# Side-chain swaps in a nanobody directed at an ImmA/IrrE family metallo-endopeptidase

The surface covered by this nanobody combined helices and an adjoining loop region of an ImmA/IrrE family metallo-endopeptidase from Coriobacteriales, with aliphatic and aromatic side chains lying among charged ones. All structures were computer models, and the effects on binding were predicted from them rather than measured.

Target sequence: MDTHDYGVEVPPKSRMDLTKDAHAVHRLVGYKGDKPFPIVDFFEFVLPLLYDDFDSEIVSTSDLGDKFGETYPDRHLIRLREEVYDGAVDGDPFSRMTIAHEVGHLLEHEGVPRALARNAASKSIPAYKSSEWQANAFAGALLMPASKILDLTPDEVSESFQVTKTAARTQCAAIAKGEKWCRALRL

Starting nanobody (VHH) sequence: EVQLVESGGGVVQPGGSLRLSCAASGSISDADVLAWYRQAPGKQRELVALILSGGITASADSVKGRFTISRVNAKDTVYLQMNSLRPEDTALYYCYMVKRTAESRREYWGQGTLVTVSS

Predicted structure:
């Protein structure tokens, strides 16, 4: 079992909460869901408008150890491997999801209490309190607009929004469970 | 090589309006980023407003609700409508464009147009 998937403990958020947060970003920037979300340009140009002190670092492949990216939410800093940045520019689904995941940490995990963070050493973190689960759920909702994918298969979602097939299957399954409120979301 | 030429700058009173234009010598329809930056005397250049592919727009908090970026692809022109101008908006305003391919990133800057807001 890969232990880096547990992350740290954070205040609880449901998939609906994270989806609403992702769709708020869509509304803020006028994203219509008719093309893949421009995650690289959002990361590079929009985040600095949202945070006056936003900083990013594109580092060599070896500088992050086994991580593809990392986020310091209270410093408004995102670090990415060069291969992740370059891959996302080229449309690589994994790289695009990785950047969206780190954006999720930036937007959702500022001000996490130290006491909750210490509890993250435990492998028994419920999903709705897991930082990694929350960042993944946010990333999925950001890149795969709920109202635009309701009638698509996972393969169609993967192709249309340039996300991994695994992420598309997960998002389609989650959306199917919440179809009524997903259709009501504005985009 | 694509060139960007700004126009529409000038002197205006507080509360006034100006519309900046940026004419490109080539197509803007395939641009990944179109933006306006500004640089006040003694300060670093700052992003003011942008348009990304897919119709995404954003602007700095200091100009939100007052400045609107737009584009007309048929004219290869980017605009910045500036309303309710304030003295702190005084700056040299630059048009900016990015075009990316898998192999390269091309950035284009205009020469700037001066906006002065004073009584």
């Amino acid at each position: 079992m890969d232990t880096h998937d547990y992350g740290v403990e954070v205040p609880p958020k449901s998939r609906m909460d994270l989806t609403k947060d992702a769709h708020a970003v869509h509304r803020l920037v006028g994203y219509k869901g008719d093309k893949p979300f421009p995650i690289v340009d959002f990361f590079e140009f929009v985040l600095p408008l949202l945070y006056d002190d936003f900083d990013s670092e594109i580092v060599s492949t070896s500088d992050l150890g086994d991580k593809f990216g990392e986020t310091y939410p209270d410093r408004h800093l995102i670090r990415l491997r060069e291969e992740v940045y370059d891959g996302a520019v080229d449309g690589d689904p994994f790289s695009r999801m990785t950047i969206a995941h780190e954006v999720g940490h930036l937007l959702e995990h500022e001000g996490v209490p130290r006491a909750l963070a210490r509890n993250a050493a435990s492998k028994s973190i419920p999903a709705y309190k897991s930082s990694e689960w929350q960042a993944n759920a946010f990333a999925g909702a950001l890149l795969m607009p709920a109202s635009k994918i309701l009638d698509l298969t996972p393969d169609e979602v993967s192709e249309s929004f340039q996300v991994t097939k695994t992420a598309a299957r997960t998002q389609c399954a989650a959306i199917a469970k919440g179809e009524k409120w997903c259709r009501a979301l504005r985009l | 090589e694509v060139q960007l030429v700004e126009s529409g700058g000038g002197v205006v009173q507080p509360g006034g309006s100006l519309r900046l234009s940026c004419a490109a010598s080539g197509s803007i329809s395939d641009a990944d980023v179109l933006a306006w930056y500004r640089q006040a005397p003694g300060k670093q250049r700052e992003l003011v407003a942008l348009i990304l592919s897919g119709g995404i727009t954003a602007s700095a908090d200091s100009v939100k609700g007052r400045f609107t970026i737009s584009r007309v692809n048929a004219k290869d022109t980017v605009y910045l409508q500036m309303n309710s101008l304030r003295p702190e908006d005084t700056a040299l305003y630059y048009c900016y464009m990015v075009k990316r391919t898998a192999e390269s990133r091309r950035e284009y800057w205009g020469q700037g147009t001066l906006v002065t807001v004073s009584s």

Residues were numbered sequentially along each chain, without an antibody numbering scheme. Each trial was made on, and compared with, the best design up to that point, called the baseline.

## Trial 1: T57S and V98E

Combining T57S in CDR2 with V98E in CDR3 was predicted to weaken binding, and the starting design remained the baseline. The binder's Thr57 had formed a backbone-to-backbone hydrogen bond with target Val29, while its Val98 had grazed target Phe45. The variant could not be placed reliably on the target. Serine keeps the same backbone groups, and a carboxylate beside an aromatic ring may have been unfavorable, but the two effects could not be separated.

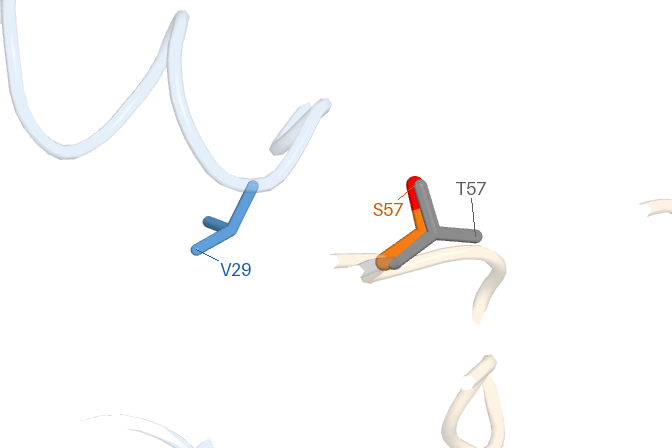
T57S near target Val29, with the old side chain in gray, the new one in orange and target residues in blue. These views use one predicted model apiece and draw its polar contacts as dashes; the text goes by what most predictions agree on, which may be fewer bonds.

## Trial 2: S53A and A58V

The CDR2 swaps S53A and A58V were together expected to hurt, and neither was kept. Binder Ser53 had only brushed target Pro38, whereas Ala58 had rested against target Val46. No dependable model of the complex emerged. Either the missing hydroxyl or crowding by the branched valine could have been responsible.

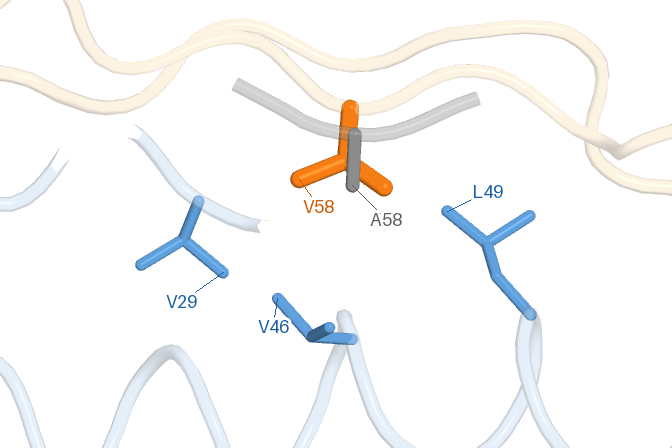
A58V with target Val29, Val46 and Leu49.

## Trial 3: L52F

L52F, in CDR2, was predicted to weaken binding and was not retained. The binder's Leu52 had lain against target Asp41. With phenylalanine the binding orientation became uncertain, leaving no contacts to explain why the larger ring fared worse in this sequence.

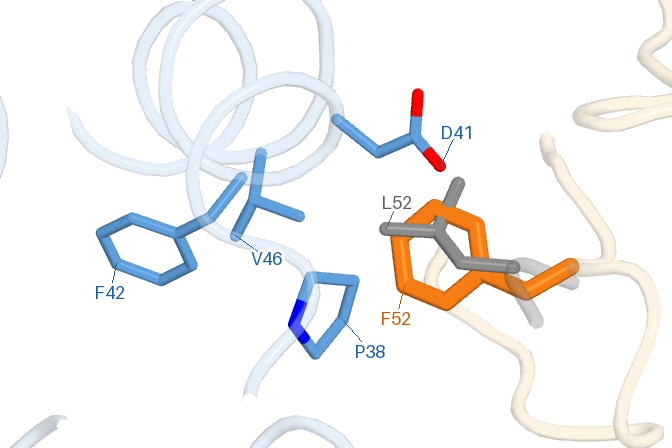
L52F with target Pro38, Asp41, Phe42 and Val46.

## Trial 4: I56A

The CDR2 swap I56A was expected to hurt, so the baseline stood. Binder Ile56 had nestled among target Val29, Tyr31, Phe37 and Pro38. The alanine variant gave no trustworthy complex, plausibly because a methyl group was too small to cover this hydrophobic patch.

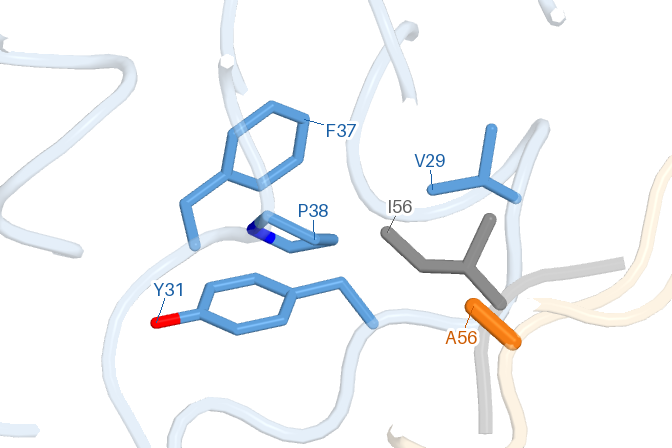
I56A with target Val29, Tyr31, Phe37 and Pro38.

## Trial 5: R100K

Weaker binding was predicted for R100K, in CDR3, and the swap was dropped. The binder's Arg100 had formed salt bridges with target Asp41 and Glu44 and leaned on Val89. Lysine preserved the charge, yet its variant had no well-defined placement. Arginine's broad guanidinium group may have spanned the carboxylates in a way that a single ammonium group could not.

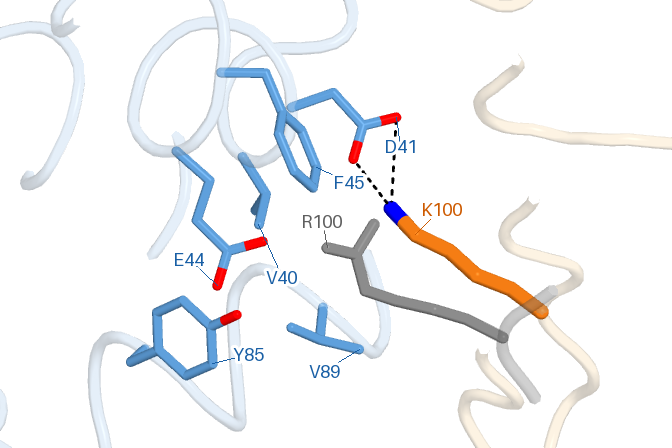
R100K with target Val40, Asp41, Glu44, Phe45, Tyr85 and Val89.

## Trial 6: G54D

G54D, in CDR2, was predicted to strengthen binding and entered the baseline. Binder Gly54 had grazed target Lys35, and aspartate made similarly light contact with both Lys35 and Pro38. Elsewhere, binder Leu50 lost its packing against target Leu49. Attraction to the lysine may have contributed, but no salt bridge appeared, and the contacts did not clearly explain the gain.

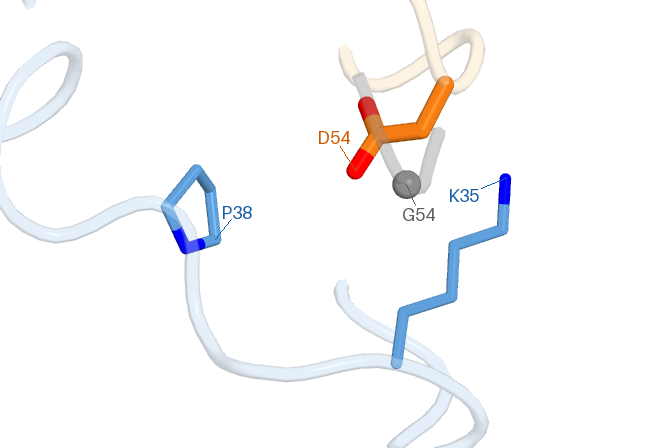
G54D with target Lys35 and Pro38.

## Trial 7: R100D

In CDR3, R100D was expected to hurt severely and was discarded. It placed a negative charge where binder Arg100 had paired with target Asp41 and Glu44, and shortened the chain that had reached Val89. The resulting model was unreliable, but repulsion from the acidic pair was a likely cause. Together with the lysine result, this suggested that both charge and shape mattered here.

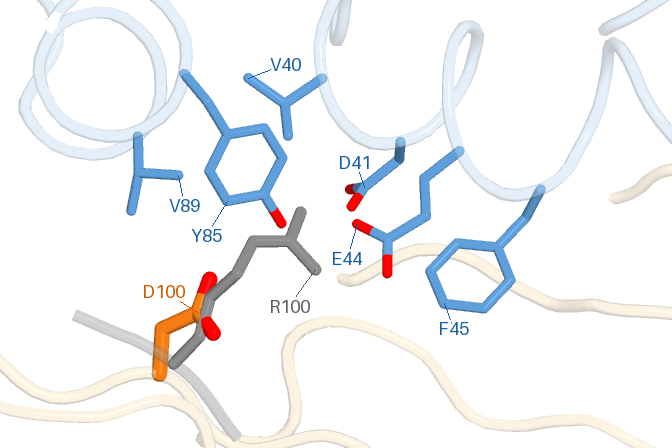
R100D, laid onto the earlier design's pose, with target Val40, Asp41, Glu44, Phe45, Tyr85 and Val89.

## Trial 8: R105N

The CDR3 swap R105N was predicted to weaken binding greatly, leaving the baseline unchanged. Binder Arg105 had formed a salt bridge with target Glu44. No convincing complex was obtained with asparagine, which is short and neutral and presumably could not replace that ion pair.

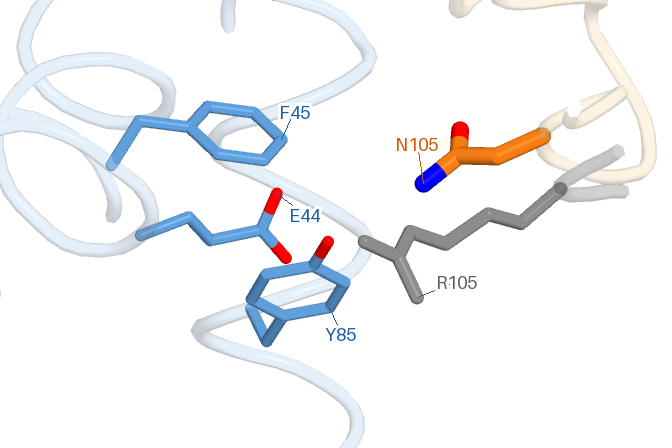
R105N with target Glu44, Phe45 and Tyr85.

## Trial 9: I56L

I56L was expected to help and was carried forward. In the baseline, CDR2 residue Ile56 had packed against target Val29, Tyr31 and Pro38. Leucine kept these partners and also reached Gly30, while binder Val98 settled against target Phe45. Because the two isomers are the same size, the benefit probably came from shape, with leucine branching farther from the backbone.

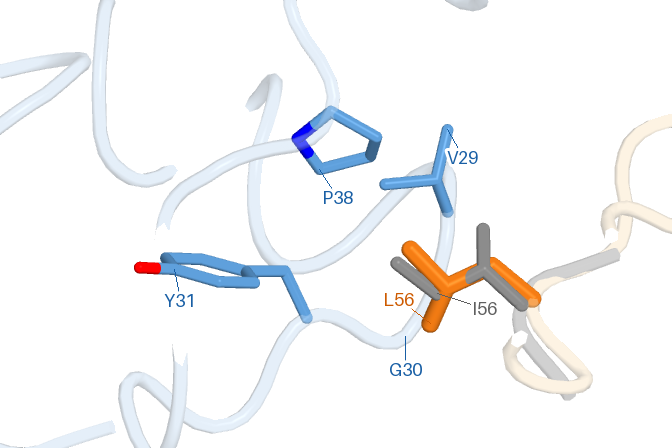
I56L with target Val29, Gly30, Tyr31 and Pro38.

## Trial 10: D54E

Lengthening the CDR2 acid through D54E was predicted to weaken binding, and aspartate stayed. Binder Asp54 had lightly touched target Lys35 and Pro38, whereas glutamate brushed only Lys35. The backbone hydrogen bond between binder Thr57 and target Val29, absent from the baseline, reappeared without rescuing the variant. Negative charge alone therefore seemed insufficient, although these faint contacts offered little explanation.

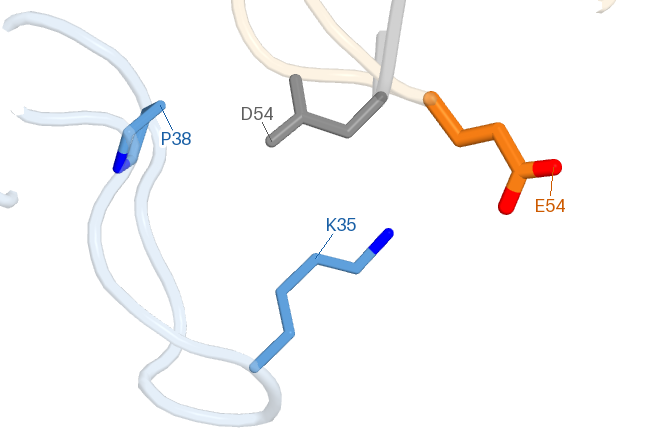
D54E with target Lys35 and Pro38.

## Trial 11: G55D

Stronger binding was predicted for G55D, in CDR2, which joined the baseline. Neither glycine nor aspartate made a persistent contact with the target in this comparison. Elsewhere, binder Val33 gained packing against target Asp41, and the backbone bond from binder Thr57 to target Val29 formed. The benefit may have been indirect, since replacing glycine restricts a loop's conformations.

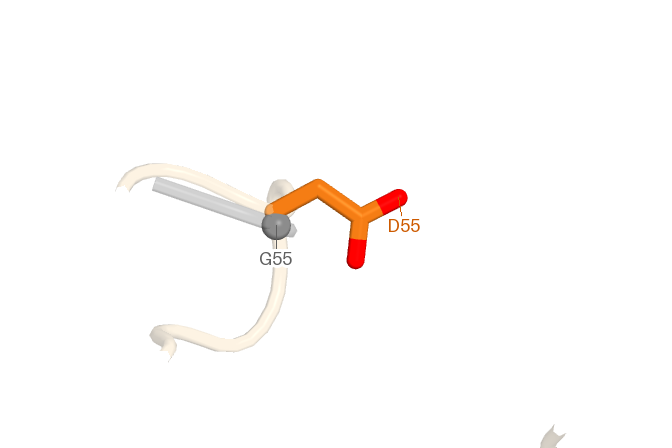
G55D, with no target residue close enough to be drawn.

## Trial 12: S29T and L52F

S29T in CDR1 and L52F in CDR2 were together predicted to strengthen binding substantially, and both were kept. Binder position 29 had no lasting target contact as serine or threonine. Binder Leu52 had packed against target Pro38 and Asp41, and phenylalanine extended this coverage to Val29 and Val46. Next door, binder Ser53 gained hydrogen bonds to target Lys35, including through the backbone, and packed against Pro38. In exchange, binder Leu50 lost contact with target Val46 and Leu49, and binder Leu56 with target Gly30.

The ring plausibly filled a hydrophobic space, but the credit belonged to the pair. L52F alone had been expected to hurt the starting design, so its effect apparently depended on S29T, on the intervening swaps at positions 54 to 56, or on both.

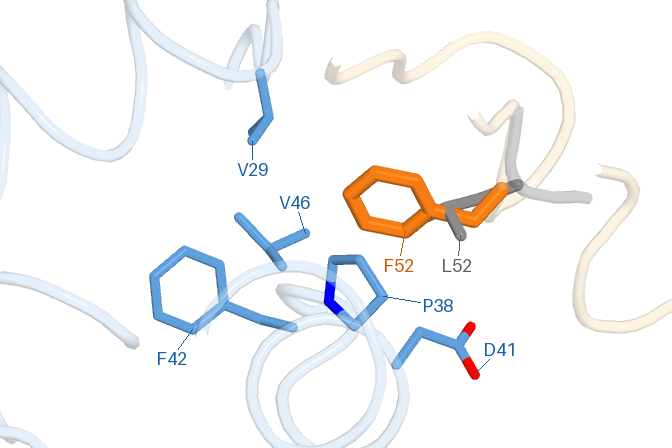
L52F with target Val29, Pro38, Asp41, Phe42 and Val46.

## Trial 13: S53W

S53W, in CDR2, was expected to hurt considerably and was set aside. Tryptophan packed against target Lys35 and Pro38 but lost the hydrogen bonds that binder Ser53 had made to Lys35. A salt bridge that by then linked binder Asp55 to the same lysine also disappeared, as did the contact between binder Leu56 and target Val29. The bulky indole probably displaced the loop, trading specific polar interactions for packing.

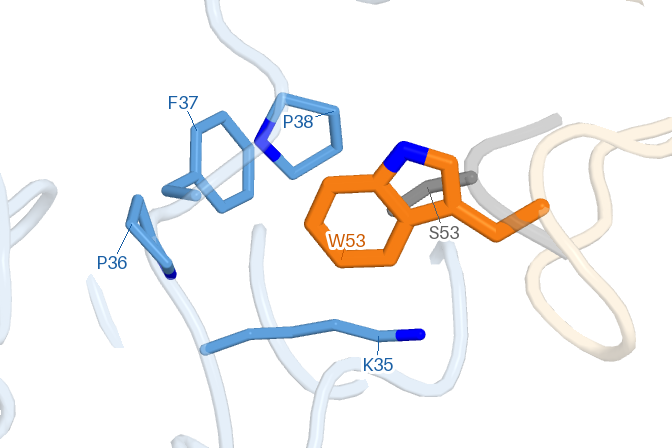
S53W with target Lys35, Pro36, Phe37 and Pro38.

## Trial 14: F52L and L56G

Much weaker binding was predicted when F52L and L56G were combined in CDR2, and the baseline was retained. Binder Leu52 kept target Val29 and Asp41 but no longer reached Pro38 or Val46. Binder Gly56 merely skimmed target Val29 and Gly30, where leucine had packed against Val29, Tyr31 and Pro38. Binder Ser53 lost its hold on target Lys35 and Pro38, and binder Asp32 came close to the like-charged target Asp41. Shrinking both side chains likely undermined the loop's seating, though their separate shares were unresolved.

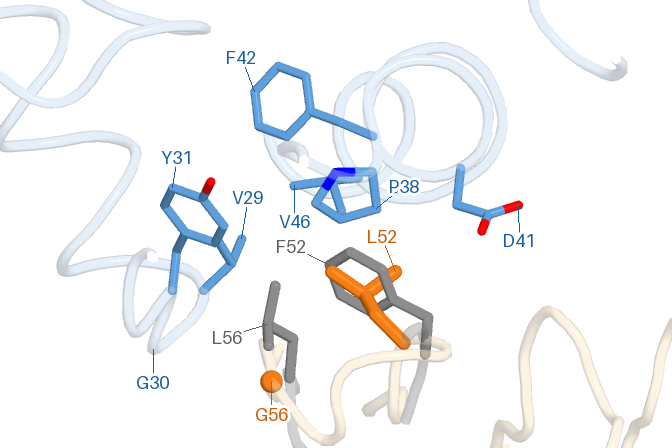
F52L and L56G with target Val29, Gly30, Tyr31, Pro38, Asp41, Phe42 and Val46.

## Trial 15: L56A

On its own, L56A was predicted to weaken binding sharply, so leucine remained. Binder Ala56 packed only against target Gly30, giving up Val29, Tyr31 and Pro38. Binder Ser53 again lost its hydrogen bonds to target Lys35 and its packing on Pro38, even with Phe52 present. A sizeable hydrophobic residue at position 56 thus appeared both to cover its own patch and to support neighboring CDR2 contacts.

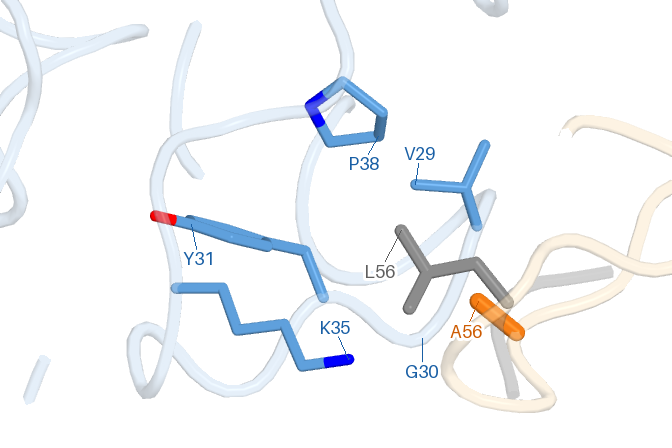
L56A with target Val29, Gly30, Tyr31, Lys35 and Pro38.

## Trial 16: S59V

The CDR2 swap S59V was predicted to leave binding essentially unchanged and was not adopted. Serine and valine each made only glancing contact with target Leu49. Binder Leu50 regained packing against that residue without evident benefit, consistent with position 59 lying at a tolerant edge of the interface.

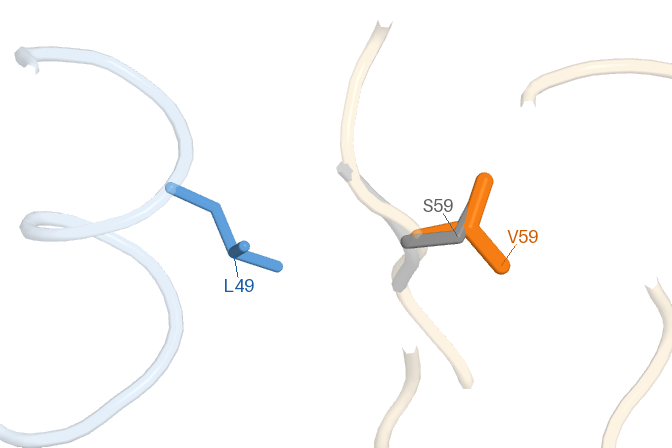
S59V with target Leu49.

## The final design

The best design came from trial 12 and carried S29T, L52F, G54D, G55D and I56L. Its interface was modelled with confidence, and it was predicted to bind much more strongly than the starting nanobody.

Final sequence: EVQLVESGGGVVQPGGSLRLSCAASGSITDADVLAWYRQAPGKQRELVALIFSDDLTASADSVKGRFTISRVNAKDTVYLQMNSLRPEDTALYYCYMVKRTAESRREYWGQGTLVTVSS

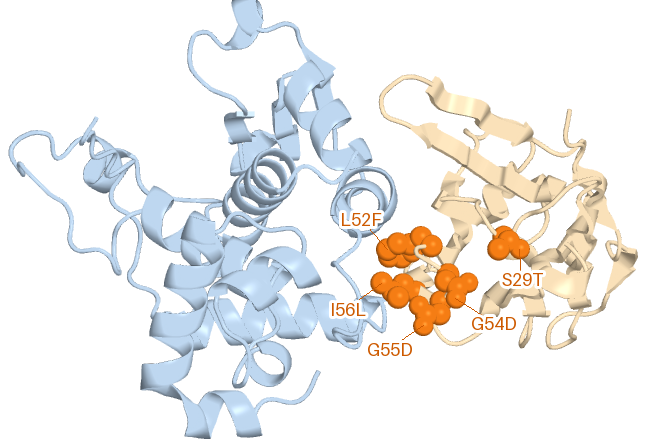
The final complex, with the target in pale blue, the binder in pale orange and the side chains that differ from the start as orange spheres.

## What the predictions favored at this surface

The target's acidic pair, Asp41 and Glu44, favored long, positively charged partners in CDR3. Binder Arg100 bridged both acids and Arg105 paired with Glu44, and each also hydrogen-bonded to target Tyr85 in the final model. Lysine or aspartate at 100 and asparagine at 105 were all expected to hurt.

The target's hydrophobic patch around Val29, Tyr31, Pro38 and Val46 favored well-fitted bulk from CDR2: leucine at 56 and, in the context of the other retained swaps, phenylalanine at 52. Binder Val33, Leu50, Tyr96 and Val98 covered target Phe45, while the backbone of binder Thr57 bonded to target Val29.

Near target Lys35, the predictions favored small polar or acidic binder residues: serine at 53 and aspartate at 54 and 55, although Asp55 also lay near the like-charged target Asp34. They argued against tryptophan at 53, glutamate at 54 and a trimmed side chain at 56.